Biochemist: The target is a PPC domain-containing protein from Bacillota, possibly a single domain of it: MEYKIFANGNEPVIALRLDPGDEMIASILEVGEKENIQAATIEGIGATDDVTIGIMDLNAKEYKLTHYTEPFEITAIAGNLSRKDGKAYLHSHINLGGVDGVVKGGHLDRCVISVTAEIFIRVIDGAIHRTYHDGIGINQMIF

The starting binder is an antibody Fv: VH: QVQLVQSGAEVKKPGASVKVSCKAFGYTFTSHQIHWVRQAPGQGLEWVGWINPGLGYTNYAQKFQGRVTMTRDTSISTAYMELSRLRSDDTAVYYCARLGIDSPTLSIWGQGTMVTVSS VL: DIQMTQSPSSVSASVGDRVTIACRASESIKSYLNWYQQRPGKAPQLLIYATSKLASGVPSRFSGSGSGTDFTLTINSLQPEDFATYYCQQYLLYPYTFGGGTKLEIK

Predicted starting complex, target first:
């Protein structure tokens, strides 16, 4: 992967390109740690042939995961960076466009890039922290 | 029946190159990644890399970057792994394997190709 | 790279015994762990994927468990055909990495 930082005071914008074989979550978290990002928005597009998405199972308080190994266009990834226990934390959802034109989407658990991904990270001047919410089983933003 | 059939054993001298073939049967060759894994005698498994046969993209383990080249010929449903500047510690069985449909796992393996590097 | 540490390196057991094999990742791999069985002179065969899901045709005496960094393969009622080497492998990130293997010898 490669990225470039565009200066904008305390709220820089980072353009990130992922290459074949890069894993999206690990790549974004690497940038989040290296650049000491405390809060940011994430958006992007790309292509994958190795992706895992989830839908929250409220009874189990866990994601029910589904794997796909056929080609998809990543028509959208949307998410945010924050901090949990002093480390970068990524929460993101993805939409996948298949050859049949049907869109599949959900919580992103793993996404390996087949061709490219193009991601913009917009830093927010401030910090957002997360704490595990035992009642619903998610890492909740706290203010 | 889904099957991967590899080329025969090879004996090479240090500094030479080897090209191992992996012919696919029983599925759409261009729709599935082909991975290469090697195993030195008496040793564990080591991932070399993969090729996407449809688009020709590759991903190599850093250890092999600059020495390995993976290619394919879609007209004969065959993947290739070429390893250059061979050393004695490249002596291994080289496997091709296919990623599964329902899980990103190596579920179908070729029979292996012994490559012996000796002076 | 994510390193996989497998223990023990070998084990001897009798037919009918219960055997456990441990695998530890150097960082969290969530549930992205496979187990392979390799018989002497043969290619590896997928045994378990996603930590605990049996591959097609694998007997129910095999089971997998764990998450994060600590994982276990269990073989209940060991059979003579289970003489093999077992490998764990993470598939969260490239490069794929394997444990060093556990050789299971039947007494």
């Amino acid at each position: 992967m490669e990225y470039k930082i565009f200066a904008n005071g305390n709220e820089p914008v980072i353009a990130l390109r992922l290459d074949p074989g890069d894993e999206m979550i690990a790549s974004i978290l690497e940038v989040g740690e290296k650049e000491n990002i405390q809060a940011a928005t994430i958006e992007g597009i790309g292509a994958t042939d190795d992706v895992t998405i989830g839908i929250m199972d409220l009874n189990a308080k866990e994601y029910k995961l589904t794997h796909y190994t056929e080609p998809f266009e990543i028509t959208a990834i949307a998410g945010n960076l924050s901090r949990k226990d002093g480390k970068a934390y990524l929460h993101s959802h993805i939409n996948l466009g298949g050859v049949d034109g049907v869109v599949k989407g959900g919580h992103l658990d793993r996404c390996v890039i087949s061709v490219t991904a193009e991601i913009f990270i917009r830093v927010i001047d401030g910090a957002i922290h997360r704490t595990y919410h035992d009642g619903i089983g998610i890492n909740q933003m706290i203010f | 029946q889904v099957q991967l059939v590899q080329s025969g054993a090879e004996v090479k001298k240090p500094g030479a190159s080897v090209k191992v073939s992996c012919k696919a049967f029983g599925y759409t060759f261009t729709s599935h990644q082909i991975h290469w894994v090697r195993q030195a005698p008496g040793q564990g498994l080591e991932w070399v890399g993969w090729i996407n046969p449809g688009l020709g993209y590759t991903n190599y383990a850093q250890k092999f970057q600059g020495r390995v080249t993976m290619t394919r010929d879609t007209s004969i449903s065959t993947a290739y792994m070429e390893l250059s500047r061979l050393r004695s510690d490249d002596t291994a069985v080289y496997y091709c394997a296919r990623l599964g449909i329902d899980s990103p796992t190596l579920s179908i393996w070729g029979q292996g190709t012994m490559v012996t590097v000796s002076s | 790279d994510i390193q996989m540490t497998q223990s023990p390196s070998s084990v001897s057991a009798s037919v009918g015994d219960r055997v456990t094999i441990a695998c530890r990742a150097s960082e969290s791999i969530k549930s992205y762990l496979n187990w392979y069985q390799q018989r002497p002179g043969k290619a590896p065969q997928l045994l378990i994927y996603a930590t605990s899901k049996l591959a097609s045709g694998v007997p129910s005496r095999f089971s997998g468990s764990g998450s994060g960094t600590d994982f276990t393969l269990t073989i209940n009622s060991l059979q003579p055909e289970d003489f093999a080497t077992y490998y764990c492998q993470q598939y969260l990130l490239y490069p794929y990495t394997f444990g060093g293997g556990t050789k299971l010898e039947i007494k």

Where do they meet?

Structural biologist: VH faces target P20, D49, H67, T69 and V115, while VL reaches G21, E23, A26, V112 and the strand residues D109 and R110. I prefix antibody residues with VH or VL and number each chain sequentially; unprefixed residues are the target's. All the structures and binding changes here are computed predictions, not experimental observations.

Biochemist: What does VH Y57F/VL Y32F do?

Structural biologist: It is predicted to bind worse than the start. VH Y57 originally rests against P20 and V115, while VL Y32 lies against D109 and R110 and hydrogen-bonds to D109. Both substitutions keep the ring and remove its hydroxyl. The new pose is uncertain, and this pair alone cannot tell us which loss matters.

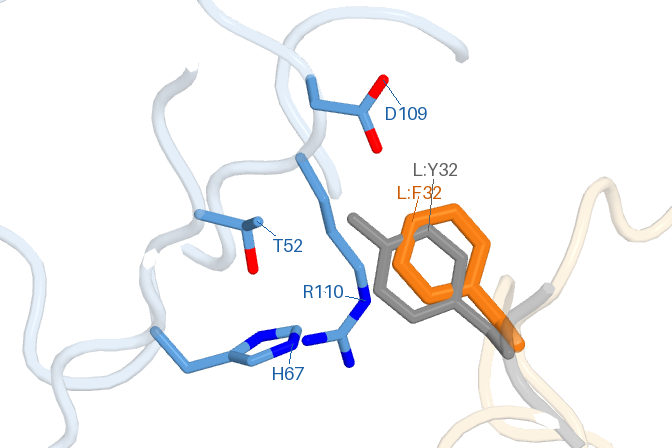
VL Y32F, overlaid on the earlier pose, with the old side chain gray, the new one orange, and target T52, H67, D109 and R110 blue. These views use one predicted model apiece and draw its polar contacts as dashes; only those that persist from model to model count as bonds in the text.

Biochemist: And VL K30E?

Structural biologist: That design is predicted to bind more weakly than the start. VL K30 forms a salt bridge with D109 and hydrogen-bonds to its backbone. There is no reliable pose for glutamate, but losing those interactions and bringing like charges together is a plausible cause.

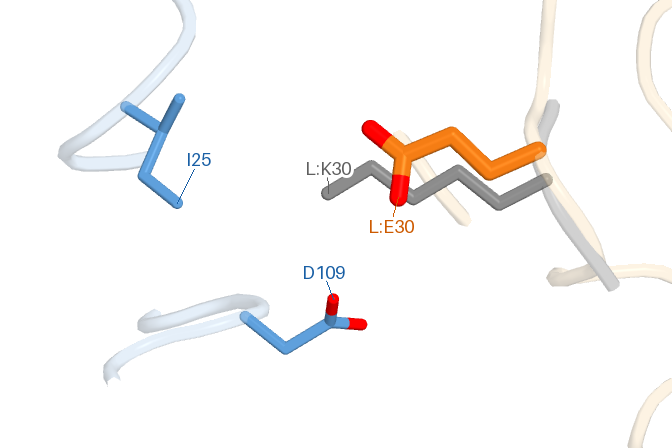
VL K30E with target I25 and D109.

Biochemist: What about VL Y32F alone?

Structural biologist: It is predicted to be deleterious, so the start remains the current lead. Phenylalanine could still lie against D109 and R110, but cannot supply tyrosine's hydrogen bond to D109. Although the new contacts are uncertain, this suggests that the hydroxyl matters.

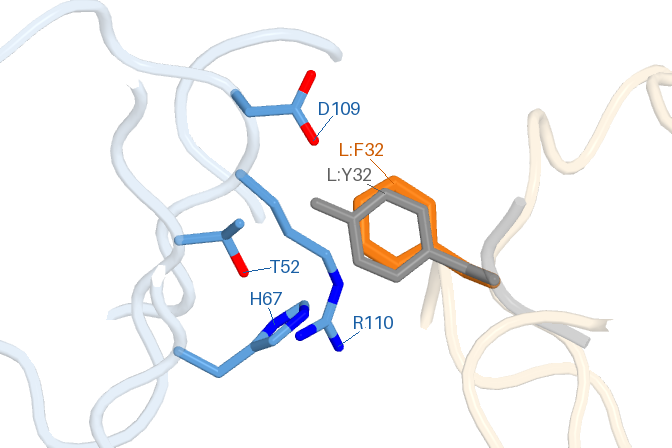
VL Y32F with target T52, H67, D109 and R110.

Biochemist: How does VH L106F/VL K53N fare?

Structural biologist: It is predicted to be neutral and is not kept. Neither position touches the target consistently, before or after. Elsewhere, VH L99 meets T69 and VL Y96 gains a hydrogen bond to D50, while VH W50 and VH Y57 leave P20. These shifts may offset one another.

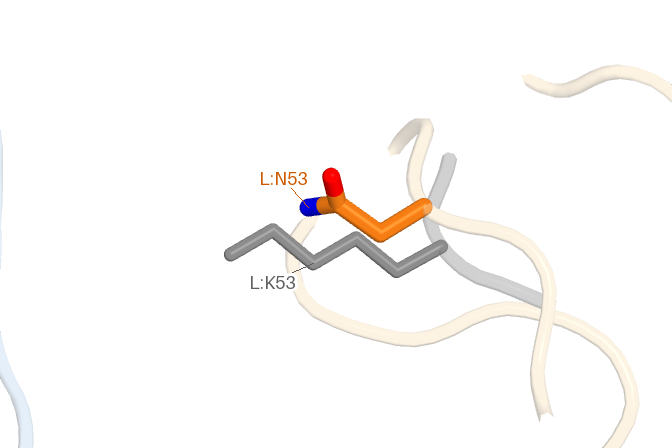
VL K53N, with no target residue close enough to draw.

Biochemist: What happens with VL Y94H?

Structural biologist: This design is predicted to bind more tightly and becomes the current lead. In CDR-L3, histidine keeps tyrosine's contacts with G21 and V112 and adds a hydrogen bond to the G21 backbone. VH Q33 also settles against D49, and VH L99 against T69. A smaller polar side chain may fit better beside this target loop.

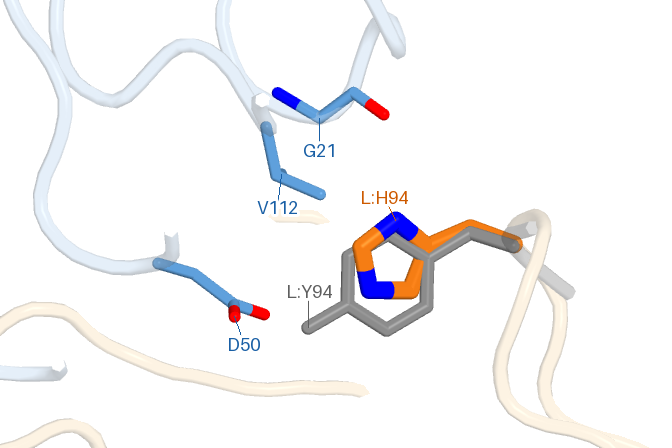
VL Y94H with target G21, D50 and V112.

Biochemist: And VL K30L/L93R on that background?

Structural biologist: It is predicted to bind far worse. In the current lead, VL K30 hydrogen-bonds to the D109 backbone and VL L93 touches E23. A leucine side chain cannot make that bond, and arginine brings extra length and charge near E23. Without a dependable pose, I cannot divide the blame.

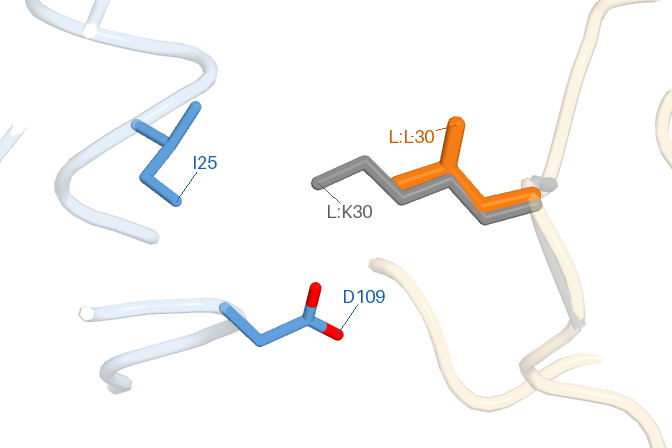
VL K30L, overlaid on the earlier pose, with target I25 and D109.

Biochemist: What about VH I101Q/VL Y91F?

Structural biologist: The pair is predicted to bind far more tightly, and both substitutions are carried forward. In CDR-H3, VH I101 only grazes T69 in the preceding lead, whereas glutamine hydrogen-bonds to it through its own backbone. VL F91 keeps tyrosine's backbone bond to R110, and VL H94 loses contact with V112. These modest changes do not explain so large a gain, and neither substitution can take sole credit.

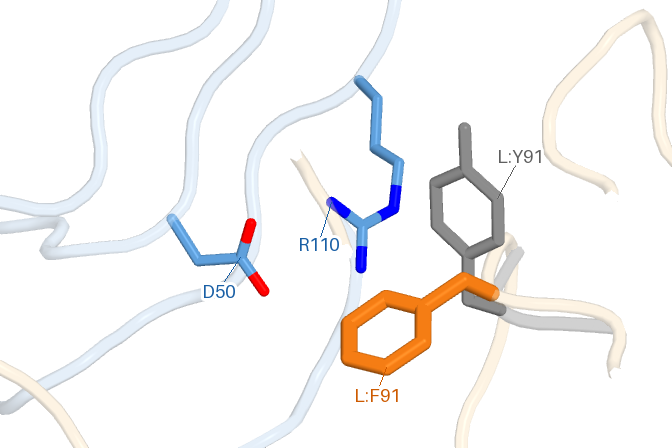
VL Y91F with target D50 and R110.

Biochemist: What does VH Q101R do?

Structural biologist: It is predicted to be beneficial, giving a new current lead. The residue's backbone hydrogen bond moves from T69 to H67. Arginine might suit this generally acidic surface, but no salt bridge appears, so the benefit may come from how CDR-H3 sits.

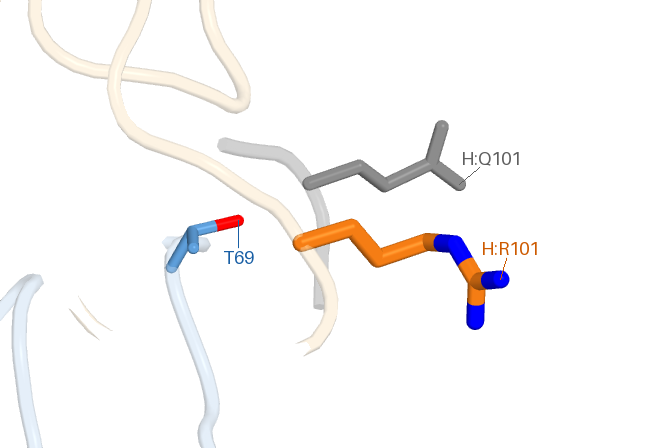
VH Q101R with target T69.

Biochemist: How about VH L99I/VL L92V?

Structural biologist: That design is predicted to bind much more weakly. VH L99 nestles against D50, H67 and T69, and isoleucine loses T69. VL L92 lies against R110 and bonds to it through its backbone, whereas valine only brushes R110 and E23. VH N59 gains a bond to the P20 backbone, but packing elsewhere on D49 and P20 loosens. Both new side chains branch close to the backbone, which may spoil the fit despite their similar chemistry.

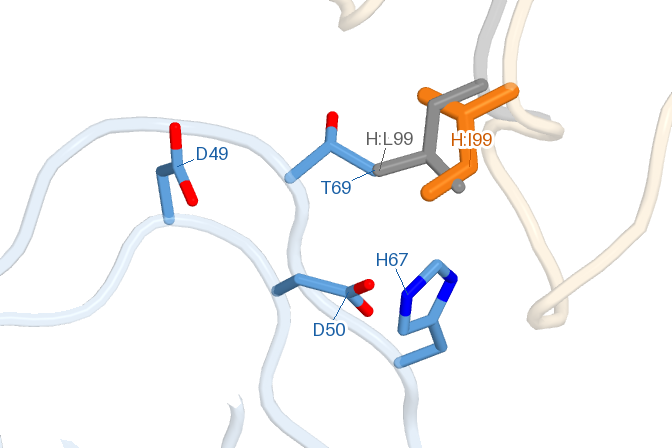
VH L99I with target D49, D50, H67 and T69.

Biochemist: And VH S31A?

Structural biologist: It is predicted to bind about as well, and the current lead stays. This CDR-H1 residue bonds to T69 through its backbone, as alanine still does, and VH H32 gains a hydrogen bond to T69. The serine hydroxyl appears dispensable.

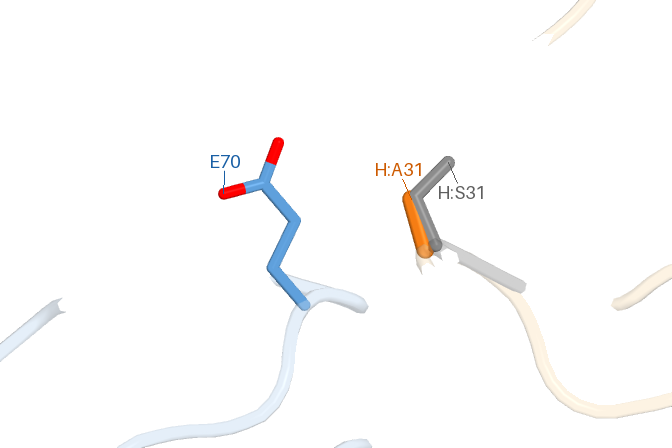
VH S31A with target E70.

Biochemist: What happens with VL H94E?

Structural biologist: The substitution is predicted to be neutral, so histidine stays. Glutamate remains against G21 without the hydrogen bond to its backbone. VH H32 gains a bond to T69, while VL L92 loses its packing against R110. Histidine's advantage over tyrosine may therefore owe more to size than to that particular bond.

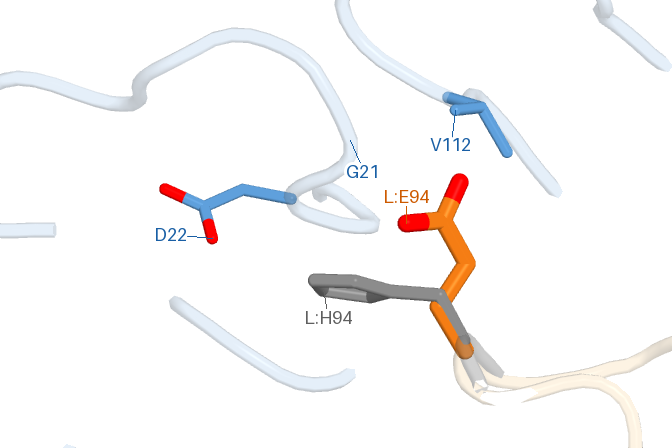
VL H94E with target G21, D22 and V112.

Biochemist: What about VH L99R/R101L?

Structural biologist: Together they are predicted to be strongly deleterious. VH R99 trades leucine's packing against D50 and H67 for salt bridges to D49 and D50 and hydrogen bonds to the D49 and T69 backbones. The backbone of VH L101 bonds to T69 instead of H67. Meanwhile, VH S31 and VH H32 lose T69, and VH Q33 loses its bond to D49. The salt bridges may not repay the cost of burying charge and disturbing CDR-H1, though removing VH R101 could also contribute.

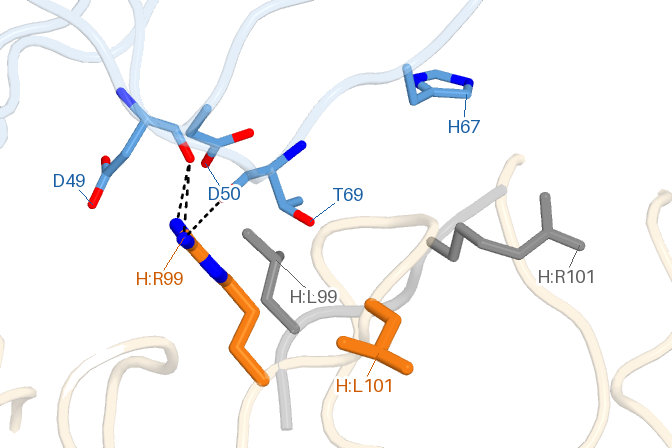
VH L99R/R101L with target D49, D50, H67 and T69.

Biochemist: How does VH N59L/VL F91Y fare?

Structural biologist: It is predicted to bind much worse. In CDR-H2, VH N59 sits against G21, while leucine only skims P20 and G21. VL Y91 retains the backbone bond to R110. VH L99 loses D50, and contacts with T69 shift from CDR-H1 toward CDR-H3. The restored hydroxyl may be awkward near D50, but its effect cannot be separated from the leucine's.

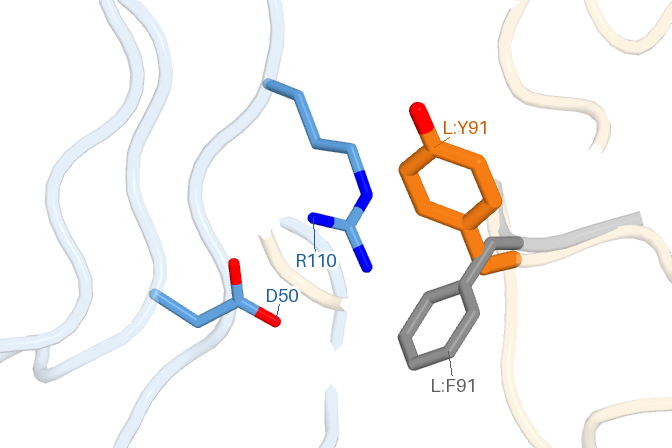
VL F91Y with target D50 and R110.

Biochemist: And VH L99F/VL Y32N?

Structural biologist: This pair is predicted to bind far more weakly. Phenylalanine may crowd the space VH L99 fills beside D50, H67 and T69. Asparagine lacks the ring that VL Y32 lays against D109 and R110, and may be too short to bond to D109. Both are inferences, since no trustworthy pose emerges.

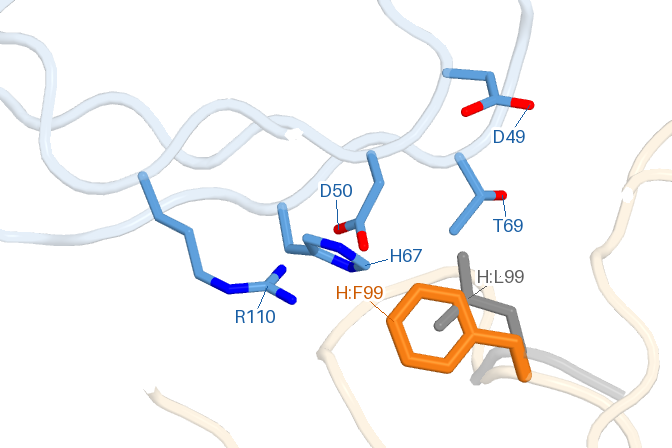
VH L99F with target D49, D50, H67, T69 and R110.

Biochemist: What does VL L93K do?

Structural biologist: Predicted binding is about the same, and it is not adopted. Leucine rests against E23 and A26, which lysine scarcely reaches. VL H94 gains a hydrogen bond to D22, while VL L92 loses packing against R110. Tolerance of a positive charge here hints that VL K30L was the costlier half of VL K30L/L93R, although lysine is not arginine.

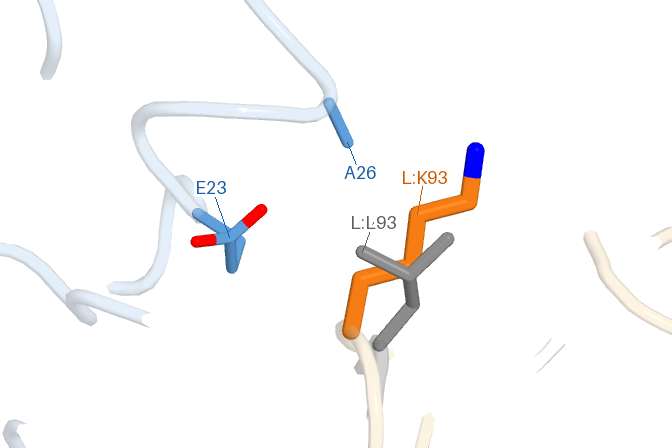
VL L93K with target E23 and A26.

Biochemist: Which design comes out best overall?

Structural biologist: The one carrying VH I101R and VL Y91F/Y94H. It has a confidently modelled interface and is predicted to bind far better than the start: VH: QVQLVQSGAEVKKPGASVKVSCKAFGYTFTSHQIHWVRQAPGQGLEWVGWINPGLGYTNYAQKFQGRVTMTRDTSISTAYMELSRLRSDDTAVYYCARLGRDSPTLSIWGQGTMVTVSS VL: DIQMTQSPSSVSASVGDRVTIACRASESIKSYLNWYQQRPGKAPQLLIYATSKLASGVPSRFSGSGSGTDFTLTINSLQPEDFATYYCQQFLLHPYTFGGGTKLEIK

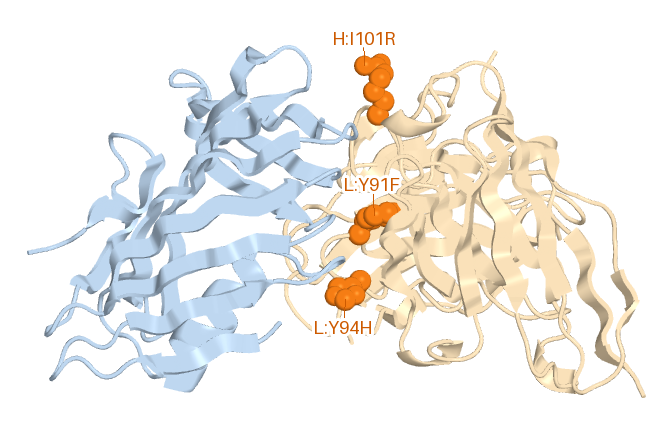
The whole final complex, with the target pale blue, the binder pale orange, and side chains that differ from the start as orange spheres.

Biochemist: So what does this target want from a binder?

Structural biologist: Around D109 and R110, the predictions favor lysine at VL 30 and tyrosine, with its hydroxyl, at VL 32. VL F91 and VL L92 offer backbone bonds to R110, though the evidence for those side chains comes only from paired substitutions. Beside G21, VL 94 does better with a polar residue smaller than tyrosine, either histidine or glutamate.

Around D50, H67 and T69, the favored combination is leucine at VH 99 and arginine at VH 101, with the CDR-H3 backbone bonding to H67. VH Q33 and VH N52 hydrogen-bond to D49, and the rings of VH W50 and VH Y57 cover P20, although none is varied alone. VH 31, VH 106, VL 53 and VL 93 tolerate the substitutions tried.

The predictions argue against an acid at VL 30 or losing the hydroxyl at VL 32. With less certainty about the individual culprits, they also disfavor bulkier, charged or differently branched residues at VH 99, valine at VL 92 and leucine at VH 59.